Target, the malonyl-CoA O-methyltransferase BioC: MATARRAAQDVAMPSFADFDRRHYRTVDVATGYDGWADTYENTVLDAMDLALLARLRRPDWARVRRAADLGCGTGRTGDWLRRQGTARVDGIDLSAGMLAWARERGVHASLTHGDVRETGWDGGAYDLVIASLIDEHLPALPPLYREARRLATPGGLFVLVSYHPQFMMVAGMPTHYTSDAGEPLAISTHLHRVSDHVSAGTASGWRLVELAESTIDDTWIDAKPKWAELRGHPFTMASVWVAGEPE

Starting design, a 92-residue minibinder: GVAELTEEFLDELEKFIEEYSKENGRDNEKALEYLREFKKEFKKLAGKGLTPDEIHDLMEKFQRKLAALLKGDKKLRKKVNFLITKFMNKYL

Structure prediction before any mutation:
């Protein structure tokens, strides 16, 4: 009894700061993405998210009538969904700069400047809710999972692409960009474990039906040789959740 | 290695700035002088052995100083920042 209590008291829950190898000056999410917006497309690779989405088995993208694209950024995910046959995509993002690019891309039926945790959109309206590479910017996961559940139709899907927590811990690289002054700036980054996702999703009325990982392979290393020592390590993960039936 | 790739990148960056300045009638000689001085110092340090993290730290300081010297030419500064950031994201 005393040993178990003492062990629990000694355990410190790690944060991303414990693994951060760069220690860049950190800015909030809206500021960071506004500053990054003009160069963002030049730094992202489809292998980070879109290639993983394409390998998922449970979503039938062409049958989606209405998708909620949470943290839509410059519109990359929305564009991909439309190309897969998704009928309508509504986007929301905290950054006005990113939304300006999404508007120019012209694939979303609507674009909202707002917080993914409180969209203000009609509940039960979306047979797909999707978020890609945004959860590391949230200090807690449950608000995201709850809003996604509110938006989803009965039997609707939530698809989330995340940086893998193992990659975040080993690479020690915050989400970052370079300012006009040549200064590297980190954007607020939070570590969420796989168990944090499972806990948040199940507590919010979701059932996990698929989990897939991308790994650092030769294609990735050819593009970014600095990661060669991490060959075979997971890099991103995608989860597919089904909304439970109302009682 | 990464030190040799960095030296090659710095050579290409110098050429880019020289060609841009000539083509656009711009005087960026202070930035070019600093770049040439940095190349010389980098080669000296690389001869003694540099880790990728040490190279990163040197390039970070280089980028900030070069951006300051280019503040009067916003278009060139933006492109130079992009090229340096792309190199560092790929190799460092």
């Amino acid at each position: 009894m005393a040993t178990a209590r003492r062990a629990a008291q000694d355990v410190a829950m790690p944060s991303f700061a414990d693994f951060d190898r760069r220690h860049y000056r950190t800015v909030d999410v809206a500021t960071g993405y506004d500053g990054w917006a003009d160069t963002y497309e030049n730094t992202v690779l489809d292998a980070m998210d879109l290639a993983l989405l394409a390998r998922l088995r449970r979503p039938d993208w062409a049958r989606v009538r209405r998708a909620a694209d949470l943290g839509c950024g410059t519109g990359r995910t929305g564009d991909w969904l439309r190309r897969q046959g998704t009928a309508r995509v509504d986007g929301i993002d905290l950054s006005a700069g990113m939304l300006a690019w999404a508007r120019e891309r012209g694939v979303h039926a609507s674009l909202t400047h707002g917080d993914v945790r409180e969209t203000g959109w009609d509940g039960g309206a979306y047979d797909l809710v999707i978020a890609s590479l945004i959860d590391e910017h949230l200090p807690a996961l449950p608000p995201l999972y709850r809003e996604a559940r509110r938006l989803a139709t009965p039997g609707g899907l939530f698809v989330l692409v995340s940086y893998h927590p193992q990659f975040m811990m080993v690479a020690g690289m915050p989400t970052h960009y370079t300012s006009d002054a040549g200064e590297p700036l980190a954007i607020s980054t939070h570590l969420h474990r796989v168990s944090d996702h499972v806990s948040a999703g199940t507590a919010s009325g979701w059932r996990l039906v698929e989990l897939a990982e991308s790994t650092i392979d030769d294609t990735w290393i050819d593009a970014k040789p600095k990661w060669a020592e991490l060959r075979g390590h997971p890099f991103t993960m995608a989860s597919v959740w089904v909304a439970g039936e109302p009682e | 290695g990464v030190a040799e790739l960095t030296e090659e990148f710095l050579d290409e960056l110098e050429k880019f700035i020289e060609e841009y300045s000539k083509e656009n009638g711009r005087d960026n000689e202070k930035a070019l002088e600093y770049l040439r001085e940095f190349k010389k110092e980098f080669k000296k340090l690389a001869g003694k052995g540099l880790t990728p993290d040490e190279i990163h730290d040197l390039m970070e300081k280089f980028q900030r100083k070069l951006a300051a010297l280019l503040k009067g030419d916003k278009k060139l500064r933006k492109k130079v920042n992009f090229l340096i950031t792309k190199f560092m994201n790929k190799y460092l």

The site is mostly loops and strands: target Arg21, Arg22 and Tyr24, the stretch from Thr178 to Pro184, and Ala223 to Lys226, with a helix contributing Asp38 and Asn42. The binder's third helix runs from the arginines to target Ala181 and its neighbours. Its fourth helix passes target Asp180, Asn42 and Thr178 and ends beside Pro225. The structures and outcomes here all reflect how a predictive model sees the interface, and none is an experimental measurement. Each round mutates the template, the best design so far.

Round 1 changes binder aspartate 53 to leucine and asparagine 81 to arginine. Computed binding goes down. Leucine cannot replace the salt bridges that Asp53 makes with target Arg21 and Arg22. The longer Arg81 hydrogen-bonds to the backbone of target Thr178 instead of Asp180, and binder Arg77 also lets go of Asp180. Either mutation could be responsible, and neither is kept.

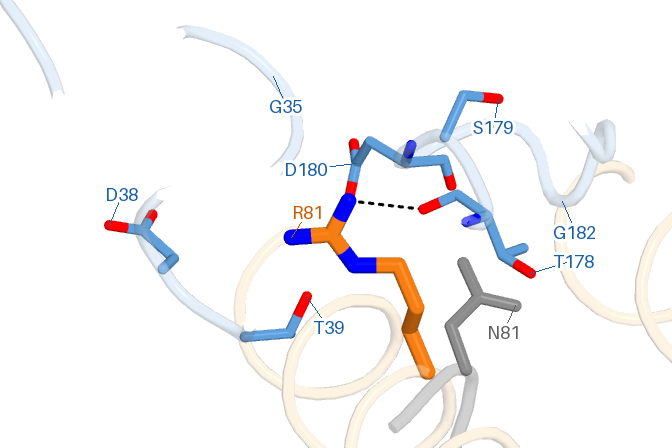
Binder asparagine 81 to arginine, with the old side chain gray, the new one orange, and target residues including Thr178, Ser179 and Asp180 blue. Each close-up shows one of several predicted models, with close polar atoms joined by dashes; the text follows the consensus of the predictions, so the two can differ.

Round 2 tries aspartate 53 to lysine with arginine 77 to methionine. Predicted binding again goes down, leaving the template unchanged. Lys53 puts a positive charge near two target arginines, and the salt bridges vanish. Met77 still lies against target Asp180 but has no side-chain donor for the hydrogen bond to its backbone.

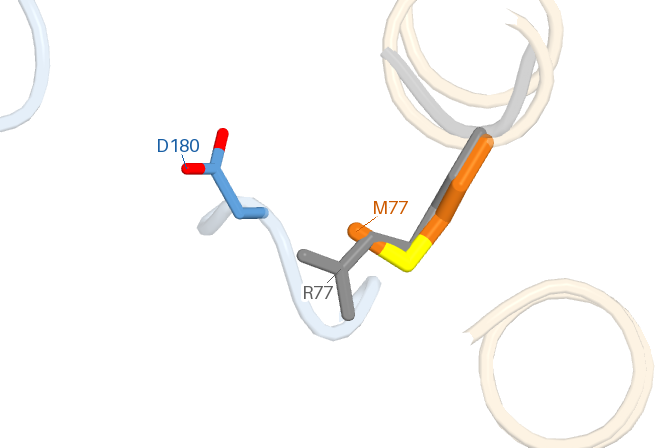
Binder arginine 77 to methionine, beside target Asp180.

In round 3, arginine 64 to aspartate and leucine 92 to alanine send computed binding far down, and both are dropped. In the template, Arg64 rests against target Glu183 and the Leu92 backbone hydrogen-bonds to target Arg22. An aspartate near Glu183 might be repelled, but the variant cannot be placed reliably, so this remains a guess.

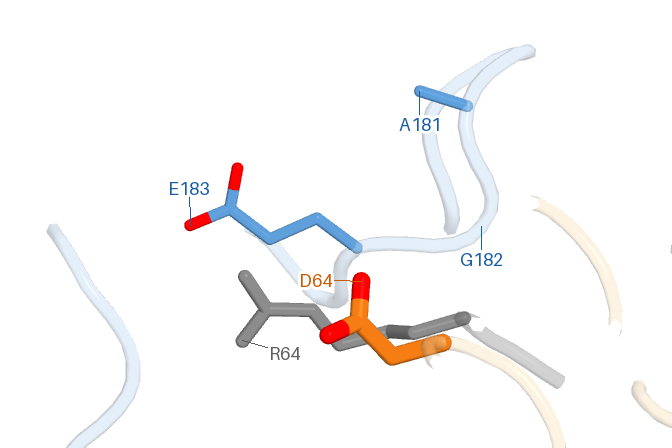
Binder arginine 64 to aspartate, with target Ala181, Gly182 and Glu183.

Round 4 pairs arginine 64 to proline with lysine 86 to glutamine. Computed binding goes up, and this becomes the template. Pro64 sits against target Gly182 rather than Glu183, and Gln86 hydrogen-bonds to the backbone of target Asn42, where the lysine has no lasting partner. The gain comes although binder Ala67 and Arg77 loosen from target Ala181 and Asp180. Proline usually strains a helix, but its compact ring may suit the exposed backbone of a glycine. The two contributions cannot be separated.

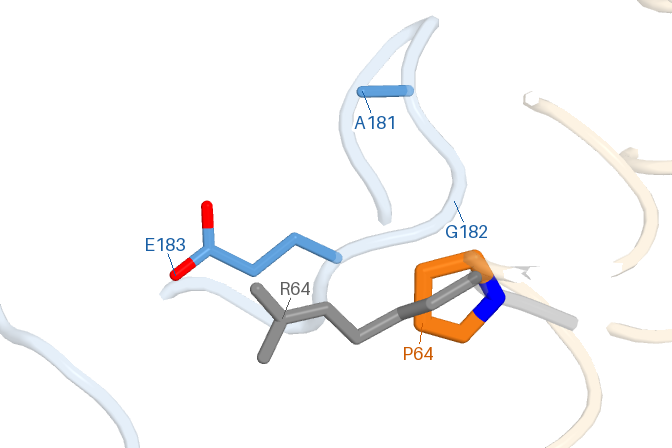
Binder arginine 64 to proline, with target Ala181, Gly182 and Glu183.

Round 5 takes asparagine 81 to arginine and methionine 88 to glutamine. Modelled binding goes down sharply, so the template stays. Arg81 gains a salt bridge to target Asp180 and shifts its hydrogen bond to the Thr178 backbone, while binder Thr85 loses its hold on Thr178. Position 88 only grazes the target in either form. The bulky arginine may be displacing a useful neighbour, a cost that a new salt bridge need not repay.

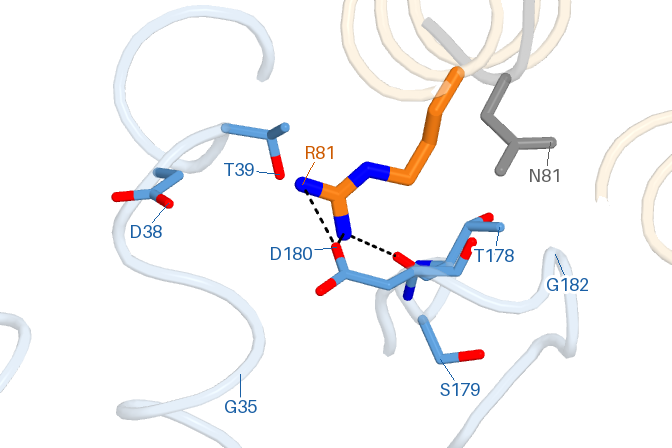
Binder asparagine 81 to arginine, near target Thr178, Ser179 and Asp180.

Round 6 mutates asparagine 81 to glutamine and leucine 92 to glutamine. Computed binding goes far down, and the pair is discarded. In the template these positions hydrogen-bond to target Asp180 and Arg22. The variant's placement is too uncertain to show what becomes of either bond.

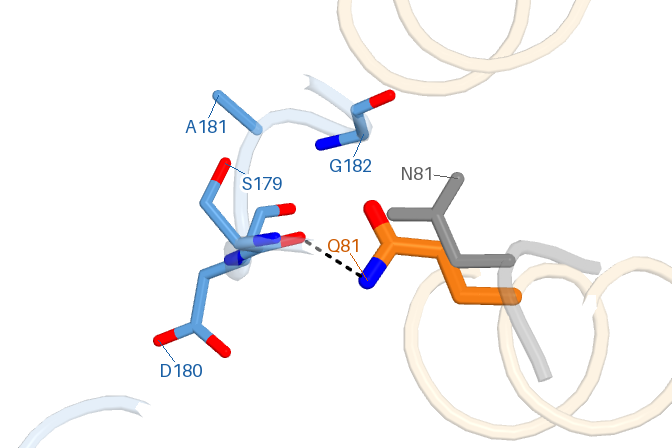
Binder asparagine 81 to glutamine, with target Ser179 through Gly182.

With lysine 90 to glutamate and tyrosine 91 to proline in round 7, predicted binding goes down steeply. Both original residues lean on target Pro225, and Lys90 makes a backbone-to-backbone hydrogen bond with target Lys226. Proline could distort this end of the helix, and the charge reversal may also matter, but no dependable pose emerges to check either idea. The template holds.

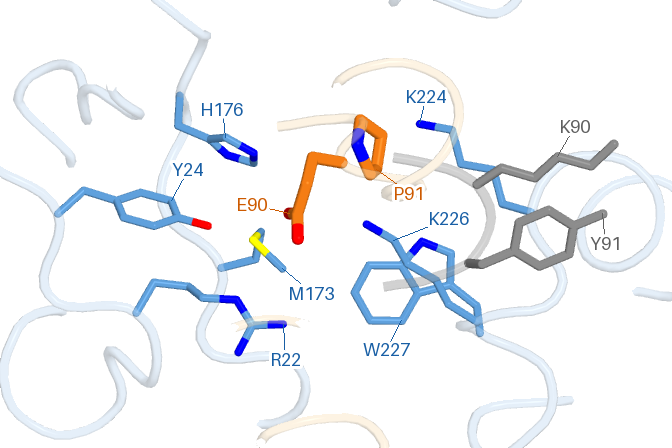
Binder lysine 90 to glutamate and tyrosine 91 to proline, laid onto the earlier design's pose near target Met173, Lys224 and Lys226.

Round 8 changes histidine 56 to glutamine and leucine 92 to serine. Computed binding goes down, and neither carries forward. His56 hydrogen-bonds to target Arg22 and Tyr24, whereas Gln56 keeps only the Tyr24 bond. Arg22 also loses its bond to the backbone of binder residue 92 and its salt bridge with binder Asp53. Binder Asp57 and Glu60 take up that arginine, apparently without making up the difference.

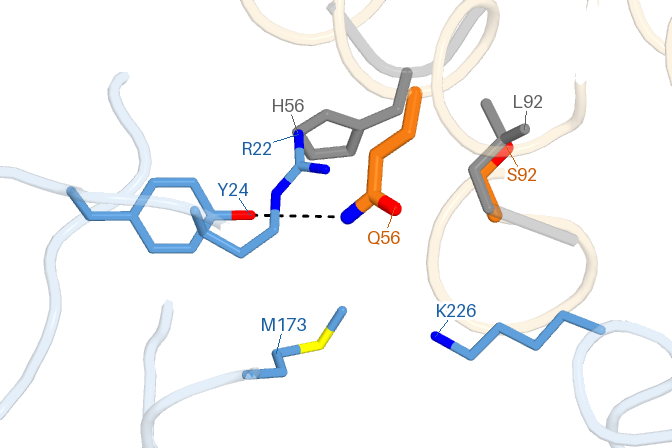
Binder histidine 56 to glutamine and leucine 92 to serine, with target Arg22, Tyr24, Met173 and Lys226.

Round 9 brings glutamate 60 to aspartate and tyrosine 91 to alanine. The pair takes modelled binding down and is set aside. Asp60 retains the contacts with target Tyr24 and Pro184 and adds a hydrogen bond to Tyr24. Ala91, however, no longer reaches target Pro225. Aromatic rings stack well on proline, so that loss is a plausible cause, though other contacts shift too.

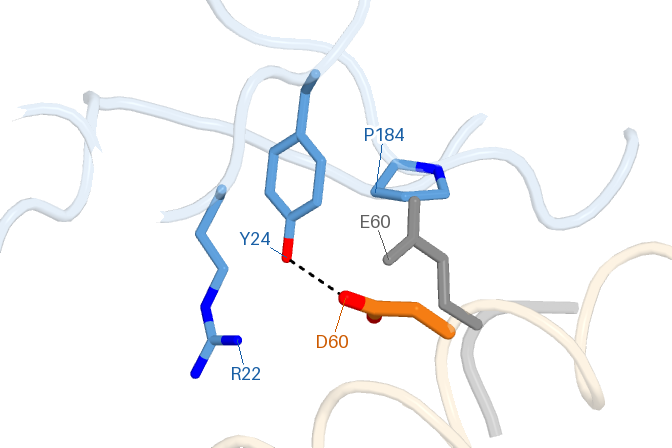
Binder glutamate 60 to aspartate, with target Arg22, Tyr24 and Pro184.

In round 10 the mutations are asparagine 81 to glycine and tyrosine 91 to phenylalanine. Computed binding goes down by a wide margin, and the template stands. Phe91 preserves the contact with target Pro225, while Gly81 gives up the hydrogen bond to target Asp180 and may loosen the helix. That points toward position 81, although binder Asp53 and His56 also lose their links to target Arg22 and Tyr24, respectively.

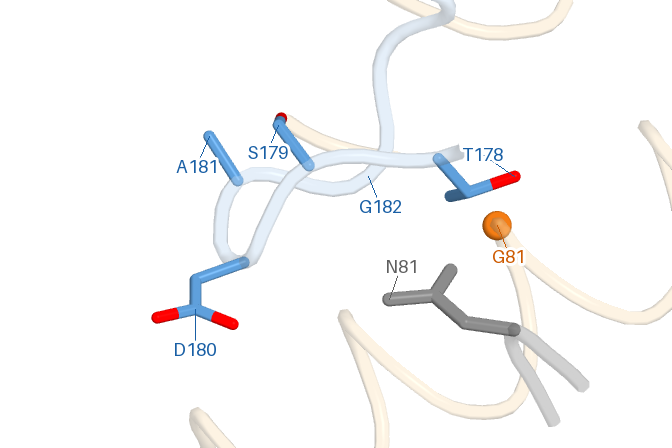
Binder asparagine 81 to glycine, with target Thr178 through Gly182.

Round 11 combines arginine 77 to glutamine with phenylalanine 82 to valine. Predicted binding stays about level, and the template is retained. Gln77 turns a faint contact with target Asp180 into a hydrogen bond to its backbone, and the smaller Val82 meets target Thr39 and Thr43 instead of Asn42. Losses elsewhere, including the bond from binder His56 to target Tyr24, may offset any gain.

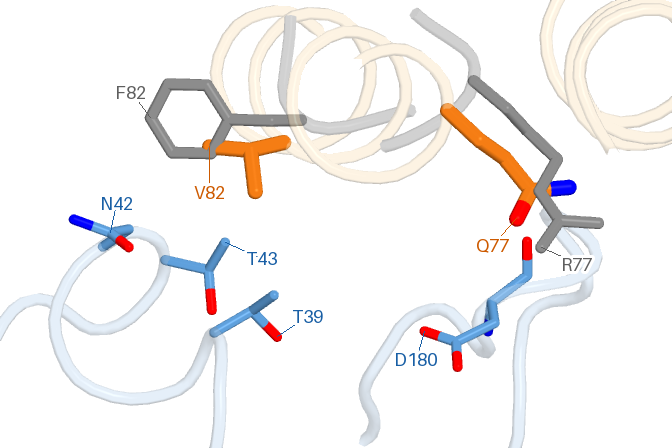
Binder arginine 77 to glutamine and phenylalanine 82 to valine, with target Thr39, Asn42, Thr43 and Asp180.

Round 12 tests histidine 56 to phenylalanine and glutamate 60 to isoleucine. Computed binding goes down, so both are left behind. Phe56 lies against target Arg22 and Tyr24 without histidine's hydrogen bonds, and Ile60 falls away from target Tyr24 and Pro184. With the salt bridge from binder Asp53 also gone, this patch is probably short of polar partners.

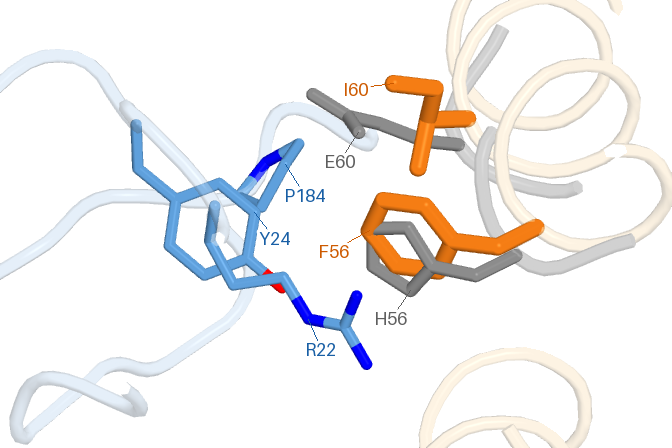
Binder histidine 56 to phenylalanine and glutamate 60 to isoleucine, with target Arg22, Tyr24 and Pro184.

In round 13, asparagine 89 to tyrosine and lysine 90 to tyrosine drive modelled binding far down, and the pair is rejected. Both positions keep their backbone bonds to target Lys226. Tyr89 adds hydrogen bonds to target Thr43 and Lys224, and Tyr90 touches Ala223 as well as Pro225. These local contacts do not explain the drop. The large rings may shift the binder, since its Asp53 loses the salt bridge to target Arg22 and its His56 leaves Tyr24.

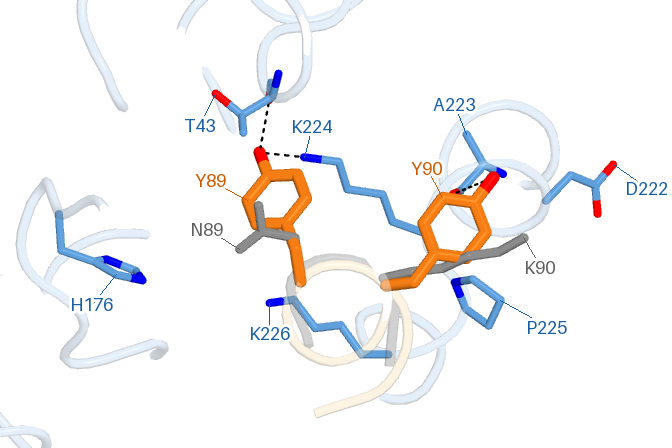
Binder asparagine 89 to tyrosine and lysine 90 to tyrosine, with target Thr43 and Asp222 through Lys226.

Round 14 changes histidine 56 to leucine and asparagine 89 to aspartate. Computed binding goes up, and the variant becomes the template. Asp89 keeps the backbone bond to target Lys226 while gaining a salt bridge to Lys224 and a contact with Thr43, adding complementary charge without bulk. Leu56 only rests against target Arg22, which also loses its links to binder Asp53 and Leu92. However, binder Asp57 and Glu60 now form salt bridges with Arg22, and Glu60 hydrogen-bonds to target Tyr24. Keeping Glu60 may be what makes a nonpolar residue 56 tolerable here, unlike in round 12, though neither mutation is tested alone.

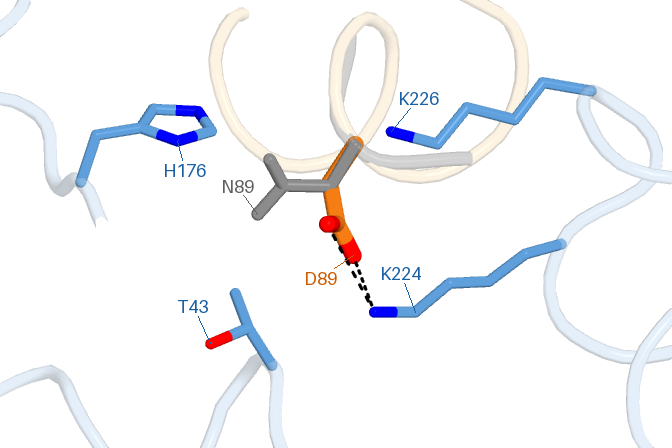
Binder asparagine 89 to aspartate, with target Thr43, His176, Lys224 and Lys226.

Round 15 tries phenylalanine 82 to isoleucine with threonine 85 to aspartate. Predicted binding is essentially unchanged, and neither is adopted. Ile82 contacts target Thr39 in place of Asn42, and Asp85 maintains the hydrogen bond to target Thr178, suggesting some latitude at both positions.

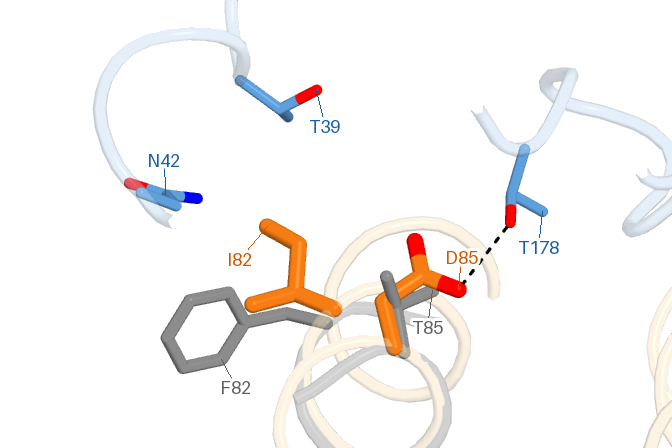
Binder phenylalanine 82 to isoleucine and threonine 85 to aspartate, with target Thr39, Asn42 and Thr178.

The best design overall comes from round 14 and carries Leu56, Pro64, Gln86 and Asp89. Its computed binding is far above that of the starting design, and its interface is predicted with confidence.

Final design: GVAELTEEFLDELEKFIEEYSKENGRDNEKALEYLREFKKEFKKLAGKGLTPDEILDLMEKFQPKLAALLKGDKKLRKKVNFLITQFMDKYL

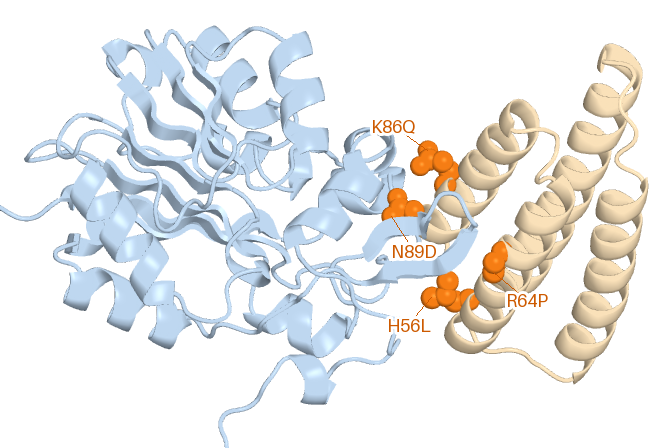
The whole final complex, with the target pale blue, the binder pale orange, and side chains that differ from the start as orange spheres.

Because every mutation is paired with another, preferences at single positions are inferences. On the third helix, the predictions favor acidic side chains around target Arg22, supplied first by binder Asp53 and finally by Asp57 and Glu60, with the glutamate also serving target Tyr24 and Pro184. Leucine fits at 56 alongside those acids, while binder Gln63 and the compact Pro64 cover target Gly182.

On the fourth helix, they favor asparagine at 81 for the backbone of target Asp180, a small hydrogen-bonding residue at 85 for Thr178, aspartate at 89 for Lys224, and an aromatic ring at 91 for Pro225, with the backbone of 89 and 90 holding target Lys226. Position 82 accepts several hydrophobic side chains. The predictions argue against stripping acids from the Arg22 patch, lengthening or removing the side chain at 81, placing bulky rings at 89 and 90, and replacing the binder's terminal Lys90, Tyr91 or Leu92.